# Reshaping a nanobody interface on an XRE-family regulator

The target was an XRE-family transcriptional regulator from Erwinia, or possibly one domain of it.

Target sequence: MKTLLQVYFGKRVALLRKDKHLTQEALAEACDLNRTYLSGLETGKRNPSLSTISKLAKALGIQMKEIFI

Starting nanobody: EVQLVESGGGLVQPGGSLRLSCAASGRTSNVELKGWYRQAPGKGRELVAGILTDEGTTGYADSVKGRFTISRDNAKNTLYLQMNSLRPEDTAVYYCAFKILGRRGGSIHDYRYWGQGTLVTVSS

Predicted starting complex, target first:
């Protein structure tokens, strides 16, 4: 279940970032994240902390209920 | 609009097997996630298995891992749940669900569609 959730969240972050016309660099800077870390997160290769999830959700304008399966 | 119809439920002895099917019809082009949920009497609904449409990544609840397998046949627009080594605690109504992305008013919204459910009873 954890891997499914990580891939799902990363896919949603990438979709919403692109919808806002943001580069990975721009979103990473806005969230105080390393760009390489964000790239791995978007492909589901990272297990982000609740803090990281919260910062990304806030920057992208999503509610937590929208990212649960 | 998507319609989902489950089948394959029934009465089976502990240790037995069942295969559930979920036939989908209608507009399924934007399905992001397909899943099997279950609800036992007096309990909340829980996700037991899911699959991401594009990536093919699967996930299972710990209670079913190694016993249940989610699969799909894209040509038939059908989702499956193979249930092996069934236990009495697996007794529940099983539902399939599709999570579909749609754009409304410039925003991306999630829509979830449910089947009617199929009853699985595991008892001696």
């Amino acid at each position: 279940m954890k891997t499914l959730l990580q891939v799902y969240f990363g896919k949603r972050v990438a979709l919403l970032r692109k919808d806002k016309h943001l580069t990975q660099e721009a979103l990473a800077e806005a969230c105080d994240l390393n760009r390489t870390y964000l790239s791995g997160l978007e492909t589901g290769k990272r297990n982000p902390s609740l803090s990281t999830i919260s910062k990304l959700a806030k920057a992208l304008g999503i509610q937590m209920k929208e990212i649960f399966i | 609009e998507v319609q989902l119809v489950e089948s394959g439920g029934g009465l089976v002895q502990p240790g037995g097997s069942l295969r559930l099917s979920c036939a989908a019809s209608g507009r399924t082009s934007n399905v992001e996630l397909k899943g099997w949920y279950r609800q036992a009497p007096g309990k909340g609904r829980e996700l037991v298995a899911g699959i991401l449409t594009d990536e093919g990544t699967t996930g299972y609840a710990d209670s079913v891992k190694g016993r249940f397998t989610i699969s799909r046949d894209n040509a038939k627009n059908t989702l499956y749940l193979q249930m092996n080594s069934l236990r009495p605690e697996d007794t529940a109504v099983y539902y399939c669900a599709f999570k579909i992305l749609g754009r409304r008013g410039g925003s991306i919204h999630d829509y979830r569609y449910w089947g009617q459910g199929t009853l699985v009873t595991v008892s001696s």

The site combined the target's first helix (L4, V7, Y8, K11, R12, L15, L16 and D19) with M1 and the C-terminal stretch from G61 to I69, mixing hydrophobic and charged surfaces. Structures and binding changes alike were computed, not measured. Both chains are numbered sequentially, without an antibody numbering scheme. Each mutant of the nanobody was compared with the working design, the best so far.

## Mutant 1: L101M, D110A

In the binder's CDR3, L101 grazed target R12 and L15, and D110 formed a salt bridge with R12. Predicted binding was essentially unchanged, and the starting design stayed. M101 remained a marginal contact, while A110 only brushed the target, suggesting that the bridge was dispensable.

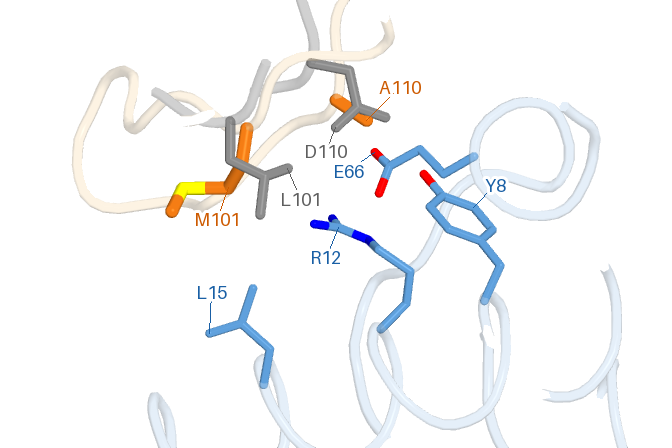
D110A and L101M near target Y8, R12, L15 and E66, with old side chains gray, new ones orange and target residues blue. In every panel, a dashed line is a polar contact in that particular model; some don't hold up in repeat predictions, and the text doesn't count them.

## Mutant 2: L52V, G106Y, R112F

Binder L52, in CDR2, packed against target L4, V7 and Y8; in CDR3, G106 skimmed target D19, and R112 skimmed F68 and I69. The combination was predicted to weaken binding. Neither new aromatic ring found a steady partner. V52 kept leucine's partners but, being shorter, may have fitted them less snugly.

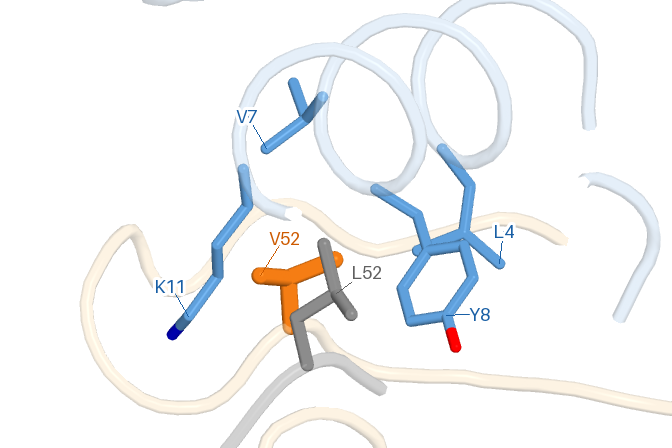
L52V beside target L4, V7, Y8 and K11.

## Mutant 3: E32D, D110A

Binder E32, in CDR1, rested against target Y8 and, like D110, paired with target R12. These mutations were predicted to be harmless but brought no gain, and were not kept. D32 preserved both contacts and A110 packed against target E66. One acid at R12 apparently sufficed.

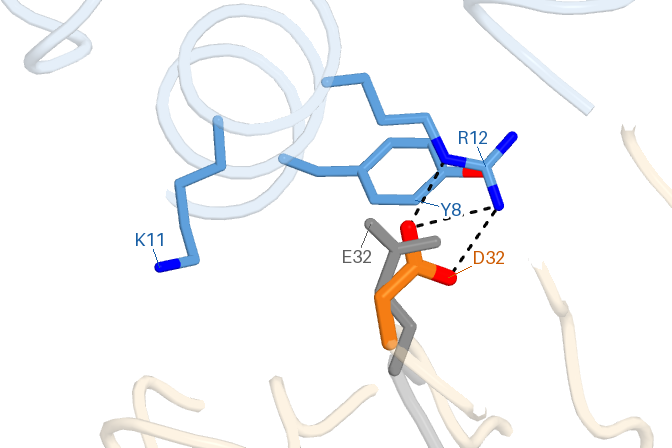
E32D beside target Y8, K11 and R12.

## Mutant 4: T57D, K99V

Binder T57, in CDR2, lay against target T3 and L4. K99, in CDR3, packed against target Y8 and hydrogen-bonded to it and to the F68 backbone. The mutant came out behind in the prediction. Both replacements made only faint contact, and binder E32 switched from target R12 to K11. A charge beside hydrophobic L4 may have contributed.

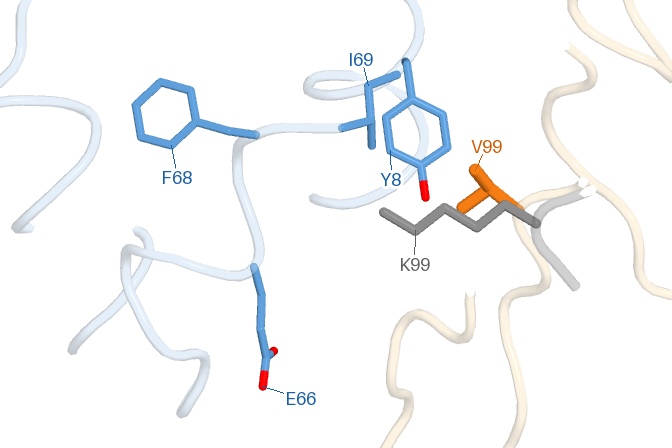
K99V near target Y8, E66, F68 and I69.

## Mutant 5: L52G, D110W

Binder L52 covered target L4, V7 and Y8, while D110 paired with R12. Predicted binding was greatly reduced, and no reliable pose emerged. Glycine would strip away hydrophobic packing and tryptophan could crowd the interface, but neither explanation could be confirmed.

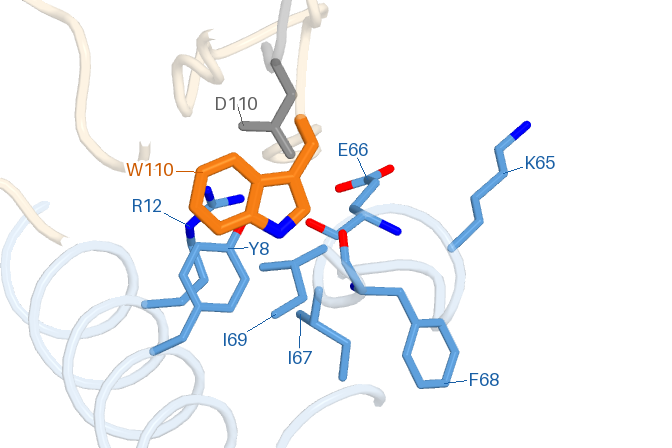
D110W, laid onto the earlier design's pose, near target Y8, R12 and K65 through I69.

## Mutant 6: K99S, S107R, D110A

In CDR3, K99 hydrogen-bonded to target Y8 and F68, S107 had no steady partner, and D110 paired with target R12. Together the mutations were expected to enhance affinity, and all three entered the working design.

S99 and R107 touched the target only lightly, but A110 packed against target E66 and I69. Binder L101 also settled against target R12, and binder R112 against I69. Smaller side chains may have let the loop sit closer. D110A had brought no gain in earlier pairings, so the benefit probably needed its companions.

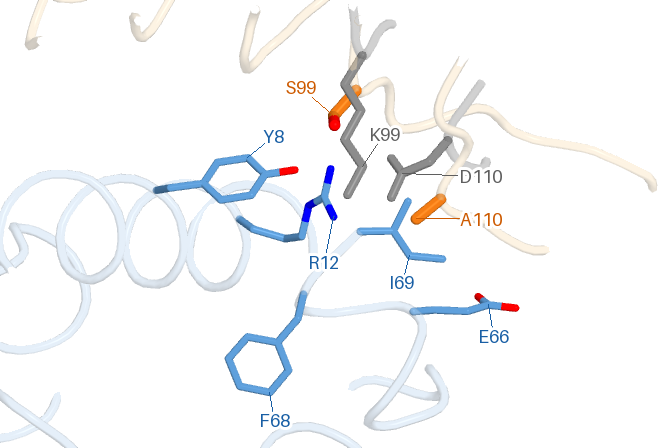
K99S and D110A near target Y8, R12, E66, F68 and I69.

## Mutant 7: E32D, L101D

Binder E32 contacted target Y8 and R12, and L101 now packed against R12, L15 and L16. The pair was predicted to be harmful. D101 gained a salt bridge to R12 but lost L16, while D32 lost its own bridge. The new charge pair apparently could not replace hydrophobic packing.

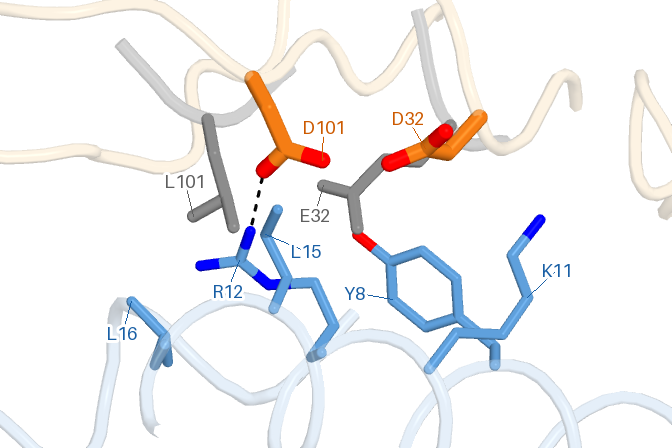
L101D and E32D near target Y8, K11, R12, L15 and L16.

## Mutant 8: L101D, R107S

Binder L101 lay across target R12, L15 and L16, while R107 just reached G61. This mutant came out far behind in the prediction. D101 again bridged to R12 and lost L16, and S107 had no steady contact. The steeper decline than in mutant 7 hinted that R107 mattered, although the two mutants also differed at binder position 32.

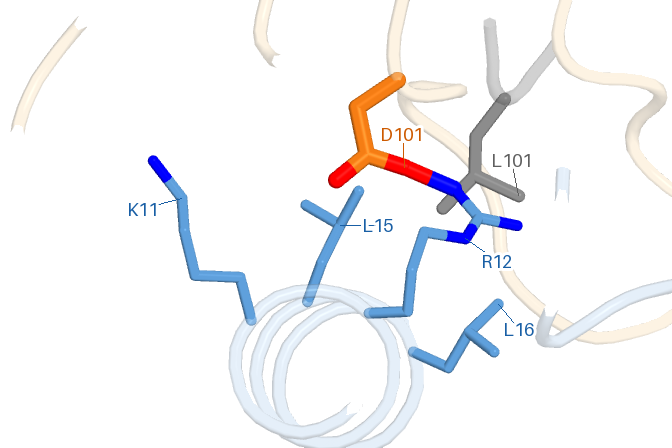
L101D beside target K11, R12, L15 and L16.

## Mutant 9: G50S, L52S, T57Y

All three CDR2 residues faced target L4: G50 grazed it, T57 packed against it, and L52 also covered V7 and Y8. The mutations were predicted to weaken binding severely, leaving no trustworthy pose. Small, polar serine was plausibly a poor substitute for leucine, though added bulk at the other positions could also have interfered.

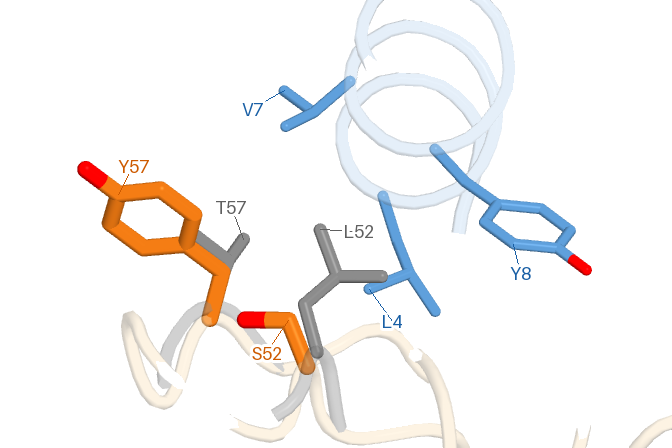
T57Y and L52S, laid onto the earlier design's pose, near target L4, V7 and Y8.

## Mutant 10: L101M, G102S

Binder L101 packed against target R12, L15 and L16; neighbouring G102 had no steady contact. Predicted binding was improved, and both mutations were carried forward. M101 held R12 and L16, binder E32 added packing against R12, and S102 found no partner. Flexible methionine may have fitted better, or serine may have steadied the loop; the contacts did not settle which.

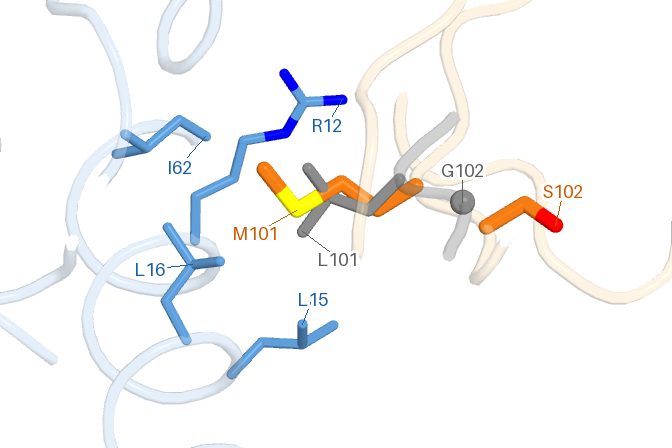
L101M and G102S near target R12, L15, L16 and I62.

## Mutant 11: D54N, Y111N

Binder D54, in CDR2, formed a salt bridge with target K11, and Y111, in CDR3, brushed I69. The changes were expected to reduce affinity. N111 still brushed I69, but N54 gave up the bridge, and binder H109 lost a hydrogen bond to target E66. Since asparagine resembles aspartate in shape, the missing charge was a likely cause.

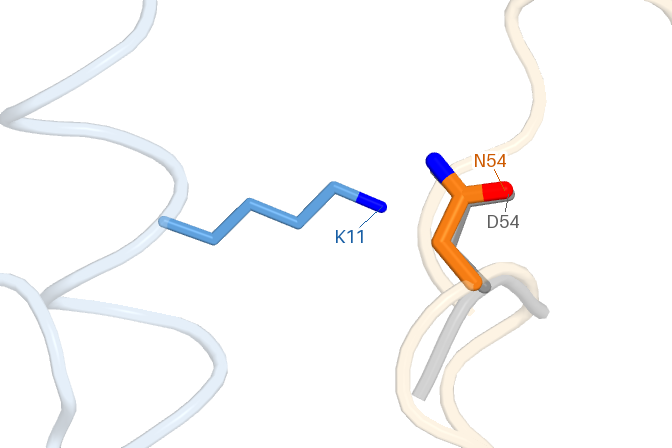
D54N beside target K11.

## Mutant 12: E55D, I100V, M101R

Binder E55, in CDR2, paired with target K11 and packed against V7. I100 grazed target R12, and M101 lay against R12 and L16. Predicted binding fell sharply. D55 kept the bridge but lost V7, V100 had no steady contact, and R101 packed only against L15. Repulsion between the new arginine and target R12 may have contributed.

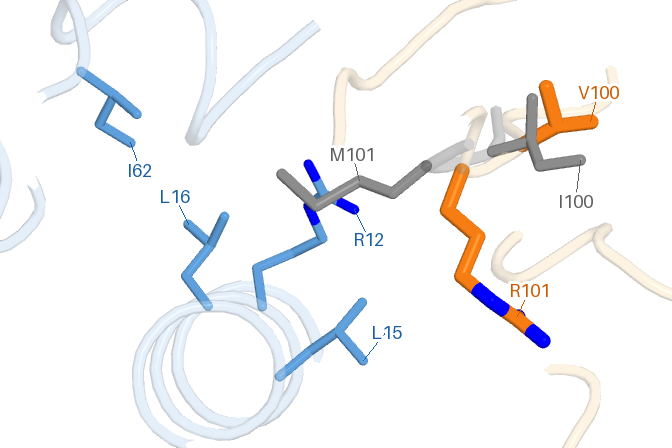
M101R and I100V near target R12, L15, L16 and I62.

## Mutant 13: G50P, Y111K

Binder G50 and Y111 made only glancing contacts, with target L4 and I69 respectively. The pair was predicted to be very harmful, and the pose became uncertain. Such light contacts explained little; proline may have distorted the strand leading into CDR2.

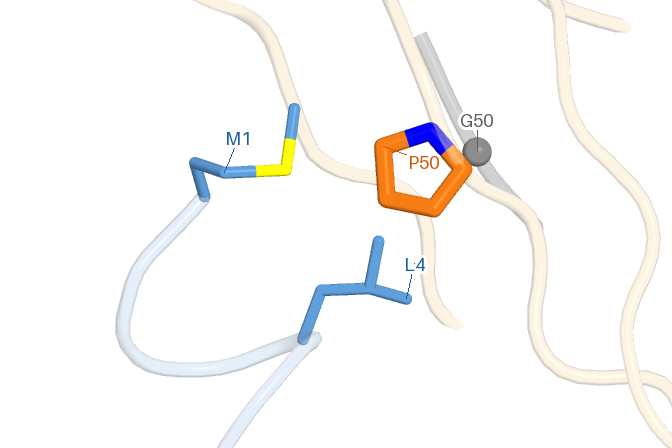
G50P, laid onto the earlier design's pose, near target M1 and L4.

## Mutant 14: E32D, T53P

Binder E32 packed against target Y8 and R12 and formed a salt bridge with the latter; T53, in CDR2, had no steady partner. The mutant came out ahead in the prediction and became the working design. D32 retained Y8 and the bridge, and binder M101 gained target L15. P53 made no steady contact but may have stiffened CDR2, although its effect was not isolated.

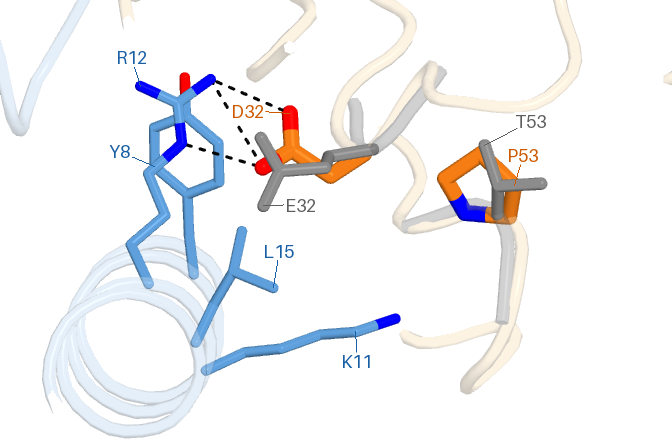
E32D and T53P near target Y8, K11, R12 and L15.

## Mutant 15: L52Q, D54E

Binder L52 spanned target L4, V7 and Y8, while D54 paired with K11. These mutations were expected to reduce affinity greatly. E54 kept the bridge, but Q52 held only V7, and binder A110 lost target E66 and I69. A polar amide on the hydrophobic patch was the likelier cause.

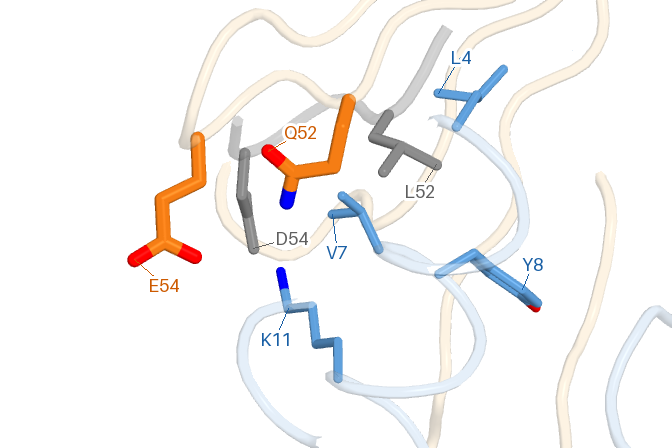
L52Q and D54E near target L4, V7, Y8 and K11.

## Mutant 16: S99P, A110D

Binder S99 lightly touched target Y8, R12 and I69. A110 packed against target E66 and I69, and its backbone hydrogen-bonded to E66. Predicted binding was strongly reduced. P99 remained a faint contact. D110 regained its bridge to R12 but lost E66, while binder D32 and M101 both lost R12. Aspartate may have disrupted that network, or proline may have bent CDR3.

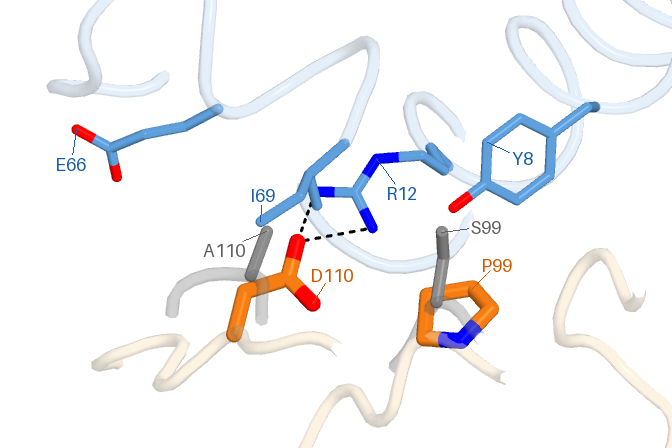
A110D and S99P near target Y8, R12, E66 and I69.

## Mutant 17: L52I, I100Y

Binder L52 sat against target L4, V7 and Y8, and I100 skimmed R12. The pair was predicted to weaken binding. I52 kept those partners and added target K11, while Y100 still only skimmed R12. However, binder A110 and R112 lost hydrogen bonds to target E66 and F68, suggesting that altered side-chain shapes had shifted CDR3.

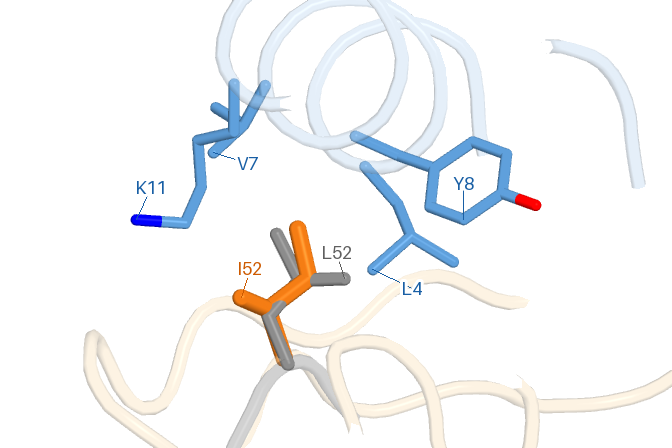
L52I beside target L4, V7, Y8 and K11.

## What the target wants from a binder

The best design was mutant 14, carrying E32D, T53P, K99S, L101M, G102S, S107R and D110A. It came out far ahead of the start in the prediction, with a confidently modelled interface.

Final sequence: EVQLVESGGGLVQPGGSLRLSCAASGRTSNVDLKGWYRQAPGKGRELVAGILPDEGTTGYADSVKGRFTISRDNAKNTLYLQMNSLRPEDTAVYYCAFSIMSRRGGRIHAYRYWGQGTLVTVSS

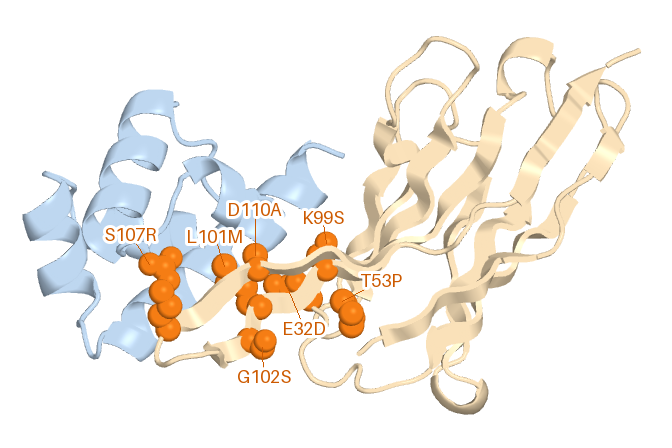
The final complex, with the target pale blue, the binder pale orange and side chains differing from the start as orange spheres.

The predictions favored two hydrophobic anchors: leucine at binder position 52, against target L4, V7 and Y8, and methionine or leucine at 101, against target R12, L15 and L16. Acids at binder 54 and 55 met target K11, another at 32 met R12, and binder R103 paired with target D19.

At the target's C-terminus, the predictions favored a compact alanine at binder 110, accompanied by serine at 99. In the final model, binder R107 paired with target E66 and hydrogen-bonded to the G61 backbone, while binder R112 held the F68 backbone and I69.

Because mutations came in groups, individual preferences remained inferences. The predictions argued against replacing binder L52 or G50, removing the charge at 54, putting either charge at 101, or enlarging A110. They also gave no reason to trade close packing for another salt bridge to target R12.